# Side-chain swaps in a minibinder against RecX

The target is regulatory protein RecX from Tissierellia, possibly a single domain of it.

Target sequence: MKYTCTECCLMFLKNTRTEAETIKYLKDNDYSESEIDEAIKYAKEVGYINDIDYINAYVSDHLLINKWGPQKIIFKLKEKGISGEAVNFALMDNEEIIKRNLYAQVEKKAKGLNLEDFKTKQKVINHLVSRGYDYSSAKNALEDYIDDNR

Starting binder sequence: SIDVEKLTNEELFELLKEIINDKDKKYLFFRAVKELIVRNEKSSIEIALEIMLEAAKEKLVAKDFVELVIYKIKKLPAAKGFEKEMDEILKEVQ

Computed backbone of the complex, before any changes:
């Protein structure tokens, strides 16, 4: 190995990573658990790893830019080794933005369609589910749109 | 369902004390904590921190939730002067 575990760790963290991603990377580079524990502790002390910052930035960015529903955000964070009460709270803290994004996407997808047709309604709902909204939320948002004659 | 936005800070404190141990009311607990944070008042922040300290000491909430709540409170104007309380809470979940 050319680099110490801490040097390798800091090179990997030049891009924002979760603690779990960093541990996996160092294990894949054959560092011992004690070497990895030392590197992670240091990275946390200097602020290069902060999963709380990661959650806040990830949720905010993907609500703002991608307009993902909560199910997709939860799934993606879980792939990065992040799950728990903080994710649930962060999504609840943004529930108004999530709802606003859902209704805007319903309007864009449903505009001009024959929403009396069951197959057409199903296509709209399935699109929203693919964006990370649960079926019930997508269905209810579409029914609200229909009721509002939007 | 309870509209936490209509409760006073004192009513929110009493609600939080009542439900802090009730796993079936976790979402209501979250909503009430969020409301105190959003108010950004000396009284609301003091109450939020008192509840968080109790929840942390009794292991009623996860470490990551405590860390996220403190992270959000630290950025608030009304949190100025509560640094010792926030440090105590963070130590409790270490």
């Amino acid at each position: 190995m050319k680099y110490t575990c801490t040097e390798c760790c800091l090179m990997f963290l030049k891009n924002t990573r979760t603690e779990a991603e960093t541990i996996k990377y160092l294990k894949d580079n054959d560092y011992s658990e004690s070497e990895i524990d030392e590197a992670i502790k240091y990275a946390k002390e200097v602020g290069y790893i902060n999963d709380i910052d990661y959650i806040n930035a990830y949720v905010s960015d993907h609500l703002l830019i991608n307009k993902w529903g909560p199910q997709k955000i939860i799934f993606k964070l879980k792939e990065k080794g992040i799950s728990g009460e903080a994710v649930n709270f962060a999504l609840m803290d943004n529930e108004e933005i999530i709802k606003r994004n859902l209704y805007a996407q319903v309007e864009k997808k449903a505009k001009g369609l024959n929403l009396e047709d069951f197959k057409t309604k199903q296509k709209v709902i399935n699109h929203l589910v693919s964006r990370g909204y649960d079926y019930s939320s997508a269905k209810n948002a579409l029914e609200d749109y229909i009721d509002d004659n939007r | 369902s309870i509209d936490v936005e209509k409760l006073t800070n004192e009513e929110l404190f009493e609600l939080l004390k009542e439900i802090i141990n009730d796993k079936d009311k976790k979402y209501l607990f979250f909503r009430a904590v969020k409301e105190l944070i959003v108010r950004n008042e000396k009284s609301s922040i003091e109450i939020a921190l008192e509840i968080m300290l109790e929840a942390a000491k009794e292991k009623l909430v996860a470490k990551d939730f405590v860390e996220l709540v403190i992270y959000k409170i630290k950025k608030l104007p009304a949190a100025k002067g509560f640094e010792k309380e926030m440090d105590e809470i963070l130590k409790e979940v270490q």

Nothing here was measured: all structures and effects on binding are a model's predictions.

## Helix 4 and the hydrophobic patch

What does F65Q do? In the starting design, our first reference, F65 on binder helix 4 rests against target E85 and F89.

Prediction: The variant is expected to bind far worse and is dropped. The model cannot place it reliably on the target, perhaps because a polar amide is a poor substitute for a ring beside target F89.

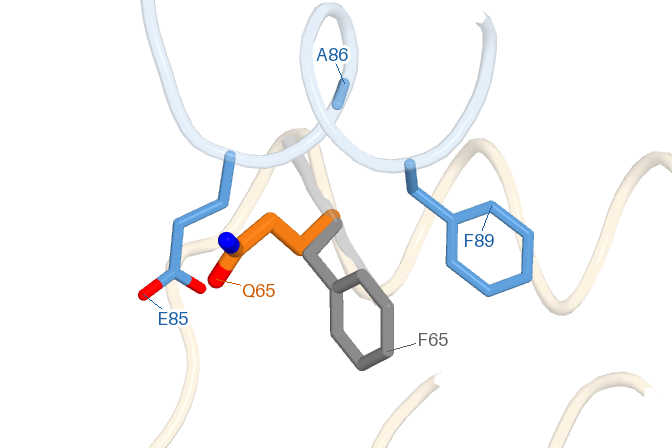
F65Q, laid onto the reference pose, with the old side chain gray, the new one orange and target E85, A86 and F89 blue. Here and below, any dashes link polar atoms that lie close in one sampled model; the description keeps to bonds found in a majority of the models.

What happens when L68T and Y71R are combined? Binder L68 touches target I52, A86, F89 and A90. Binder Y71 lies against target I52, D53 and N56, with a hydrogen bond to D53.

Prediction: Computed affinity is far lower, and no dependable binding geometry emerges. Both swaps probably remove nonpolar cover from target I52, but their effects cannot be separated. Neither is kept.

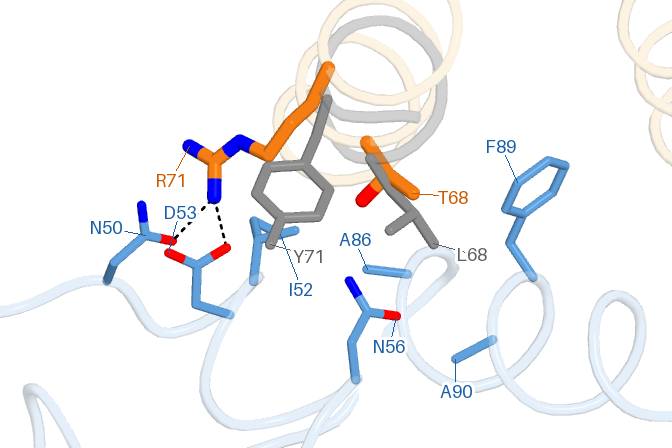
L68T and Y71R, with target residues including I52, D53, N56 and F89.

How does F65W fare? It enlarges the binder ring that meets target E85 and F89.

Prediction: Modelled binding is about the same, so F65 stays. Tryptophan touches the same target residues. Together with the glutamine result, this suggests that an aromatic face matters here and extra size adds little.

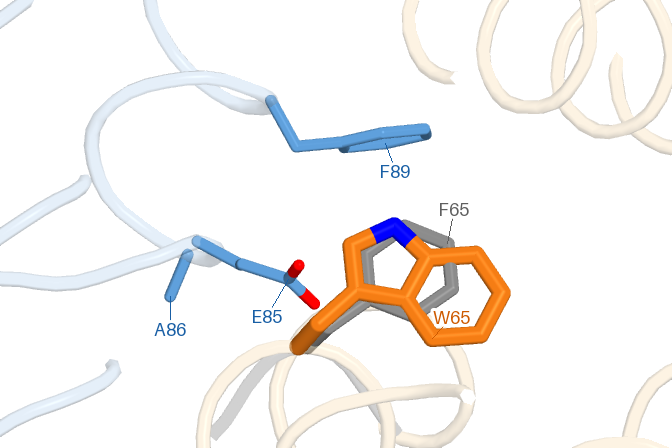
F65W beside target E85, A86 and F89.

What about L68Y, which replaces the binder leucine sitting among target I52, A86, F89 and A90?

Prediction: This variant is predicted to bind far better and becomes the reference. Tyrosine keeps those contacts and adds a hydrogen bond to target N56. Elsewhere, binder D64 reaches target G84, while binder K72 leaves target F89. The ring may fill the patch more fully, though this swap alone cannot distinguish its contribution from the hydroxyl's.

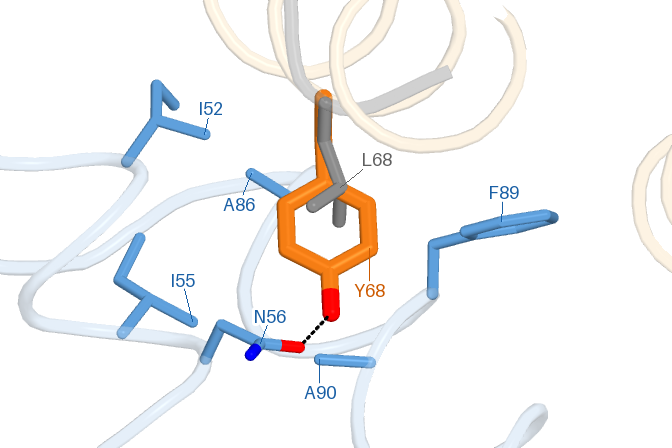
L68Y among target I52, I55, N56, A86, F89 and A90.

## Around target E85

What follows from K26Y? K26, on binder helix 2, forms a salt bridge with target E85.

Prediction: The swap is expected to hurt greatly, and K26 stays. Tyrosine still touches E85 but cannot pair with its charge, a likely reason for the loss. Binder K34 also trades its packing against target M92 for a hydrogen bond to that residue's backbone.

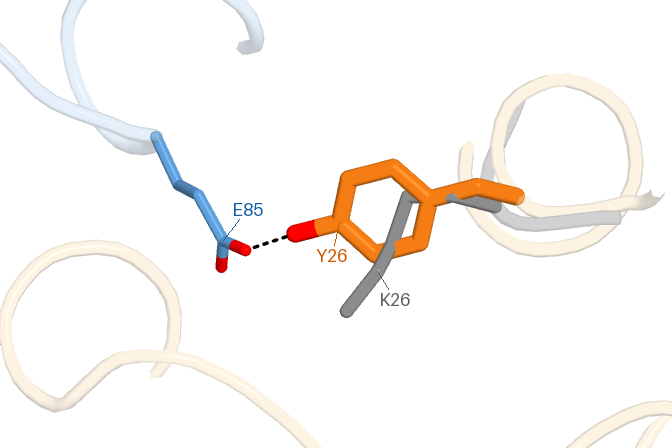
K26Y next to target E85.

How do D64F and E67L act together on helix 4? Binder D64 touches target G84 and A86 and hydrogen-bonds to the backbone of E85 and A86. Binder E67 leans on target I52.

Prediction: Predicted affinity falls sharply, so the reference stands. The model finds no convincing complex. Aspartate can cap exposed backbone amides at the start of a target helix, which phenylalanine cannot do. That may explain the loss, although E67L could contribute.

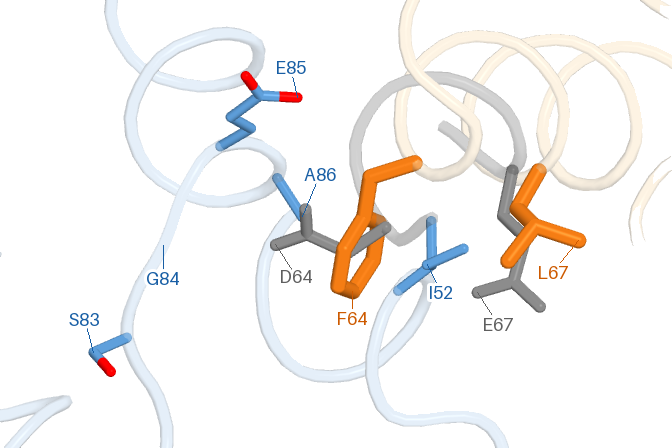
D64F and E67L with target I52, S83, G84, E85 and A86.

What is the effect of F30R? In the reference, F30 on binder helix 2 lies against target N88 and F89.

Prediction: The variant is predicted to bind far worse and is set aside. Arginine touches target F89 and M92 and forms a salt bridge with E85. However, E85 loses its salt bridge to binder K26 and its hydrogen bond to the backbone of binder A62. The new pairing seems to displace existing ones while bringing charge onto a nonpolar surface.

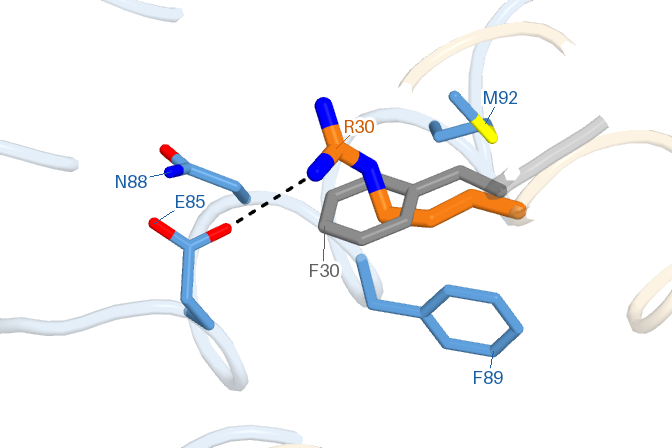
F30R with target E85, N88, F89 and M92.

What if F30Y is paired with K72Y? Binder F30 contacts target N88 and F89, while K72, on binder helix 4, makes a salt bridge with target D93.

Prediction: Expected affinity is essentially unchanged, and neither swap is carried forward. Binder Y30 hydrogen-bonds to target E85 and touches N88, F89 and M92, whereas binder Y72 only grazes target D93. Among other shifts, binder Y27 loses its hydrogen bond to target E95. A gain may offset a loss, or both swaps may be neutral.

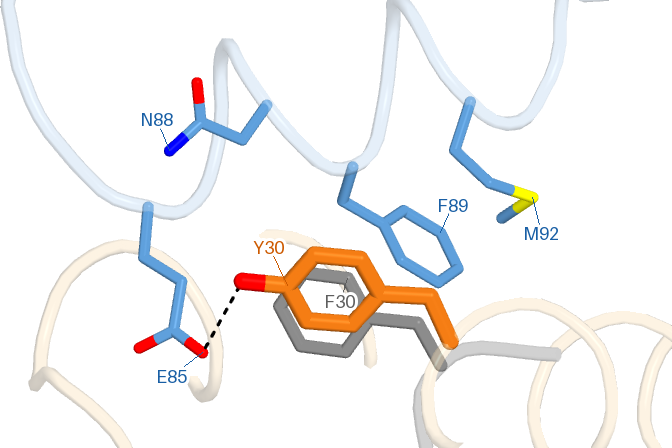
F30Y with target E85, N88, F89 and M92.

## Helix 4 and the preceding loop

What does Y71I change? Binder Y71 spans target I52, D53 and N56, and in this reference hydrogen-bonds to both D53 and N56.

Prediction: Modelled affinity is much lower, so Y71 remains. Isoleucine retains only the contact with target I52. Its shorter, nonpolar side chain apparently cannot serve a site that mixes hydrophobic and polar partners.

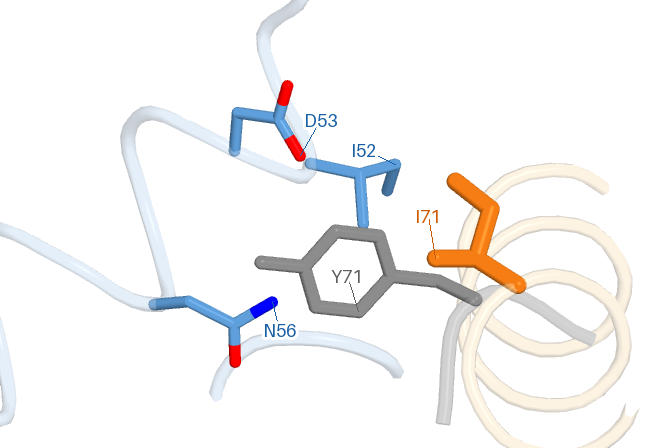
Y71I beside target I52, D53 and N56.

What comes of A62L with E67I? A62, in a binder loop, touches target E85 and hydrogen-bonds to it through its own backbone. Binder E67 contacts target I52.

Prediction: The pair is expected to hurt severely and is not kept. The original contacts at both positions survive, and leucine also reaches target G84. However, binder D64 now lies near the like charge of target E85, and binder Y71 no longer rests against target N56. The swaps may disturb their neighbours' fit, but neither can be blamed alone.

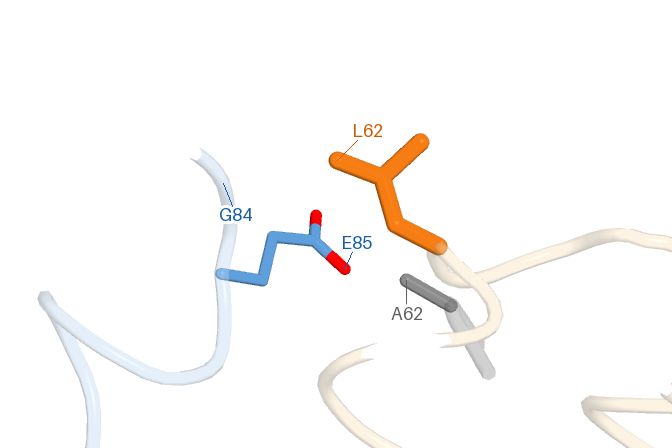
A62L near target G84 and E85.

## Across both binder helices

How does the binder respond to F30M with V33I? On its helix 2, F30 meets target N88 and F89, and V33 just brushes F89.

Prediction: The variant is predicted to bind better and becomes the reference, adding both swaps to L68Y. Binder M30 lies along target E85, F89 and M92, while binder I33 still hardly reaches F89. Binder R31 and K34 make new contacts with target M92, and binder I37 with target F89, although binder A62 loses its backbone hydrogen bond. Flexible methionine may help helix 2 settle, but the credit belongs to the pair.

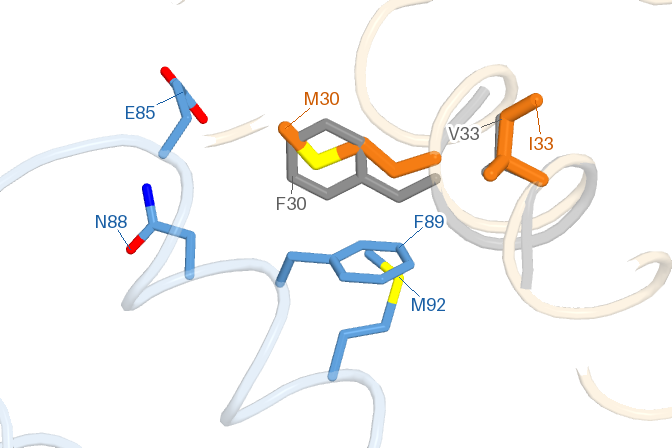
F30M and V33I with target E85, N88, F89 and M92.

What does Y68L, a return to the starting residue, do in this setting? Binder Y68 touches target I52, N56, A86, F89 and A90 and hydrogen-bonds to N56.

Prediction: Computed affinity is far lower, and Y68 is retained. Leucine holds the nonpolar contacts but does not reach target N56. Binder I37 also leaves target F89, and binder R31 loses a salt bridge to target E95. Again, the larger ring appears to fit the patch better.

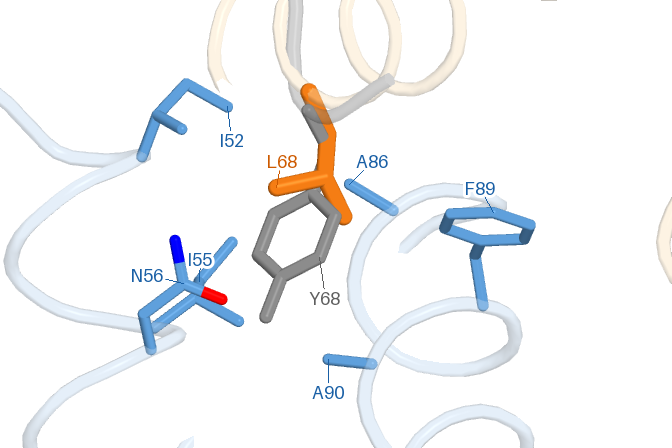
Y68L among target I52, I55, N56, A86, F89 and A90.

Where does Y27E lead? Y27, on binder helix 2, rests on target M92 and hydrogen-bonds to target E95.

Prediction: The swap is expected to help, and this variant becomes the reference. Glutamate makes only glancing contact with target M92, and no new interaction appears elsewhere. The contacts do not explain the gain.

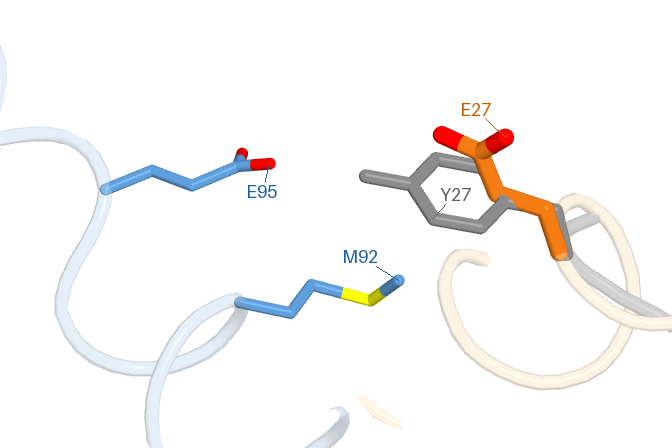
Y27E near target M92 and E95.

What happens with D64Y? Binder D64 sits against target G84, E85 and A86, hydrogen-bonding to the backbone of the latter two.

Prediction: The variant is predicted to bind worse, so D64 stays. Tyrosine instead meets target D51, I82 and S83, with a hydrogen bond to D51. Among other shifts, binder E67 leaves target I52 and binder Y68 leaves target A86. The new contacts probably do not repay the loss of the helix cap.

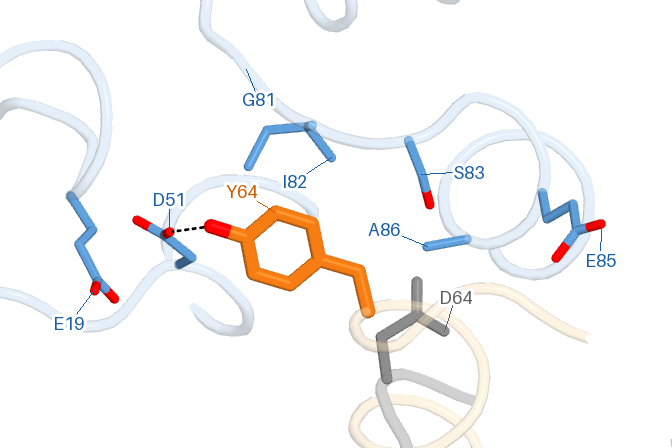
D64Y with target residues including D51, I82, S83, E85 and A86.

What is the result of Y68F? It removes the hydroxyl through which binder Y68 bonds to target N56, leaving the ring that contacts I52, N56, A86, F89 and A90.

Prediction: Modelled affinity is about the same, and the reference keeps Y68. Phenylalanine loses the hydrogen bond but touches all the same target residues, plus I55. This suggests that tyrosine's advantage over leucine comes mainly from its ring.

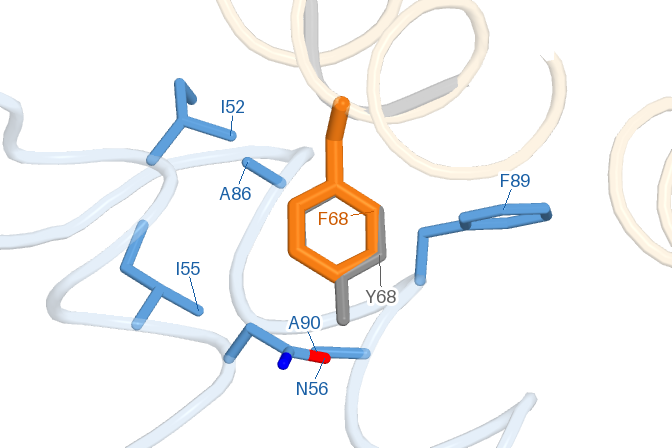
Y68F among target I52, I55, N56, A86, F89 and A90.

## The whole interface

The best design of the series carries Y27E, F30M, V33I and L68Y. It is predicted to bind far better than the start, with a confidently modelled interface.

Final binder sequence: SIDVEKLTNEELFELLKEIINDKDKKELFMRAIKELIVRNEKSSIEIALEIMLEAAKEKLVAKDFVEYVIYKIKKLPAAKGFEKEMDEILKEVQ

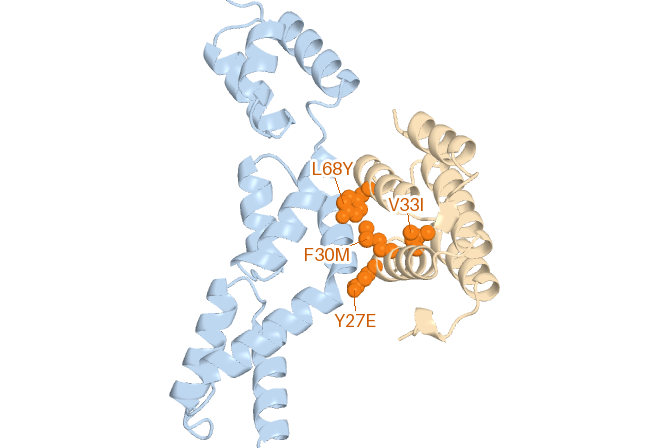
The final complex, with the target pale blue, the binder pale orange and the side chains that differ from the start as orange spheres.

The predictions favor aromatic side chains on binder helix 4, covering the target surface from I52 to F89. Position 68 does best with tyrosine or phenylalanine, and position 65 accepts phenylalanine or tryptophan. Position 71 favors tyrosine, which also reaches target D53 and N56.

On binder helix 2, they favor an uncharged, largely nonpolar residue at 30 facing target F89 and M92, with methionine best when accompanied by I33. Glutamate is preferred to tyrosine at 27 for unclear reasons. Near target E85, they favor aspartate at binder position 64 to meet the backbone, and lysine over tyrosine at 26, although that lysine's salt bridge is not among the final model's contacts.

The changes to avoid in the binder, by these predictions, are glutamine at 65, arginine at 30, leucine at 68, isoleucine at 71, a bulky ring at 64, and the pairs A62L with E67I and L68T with Y71R.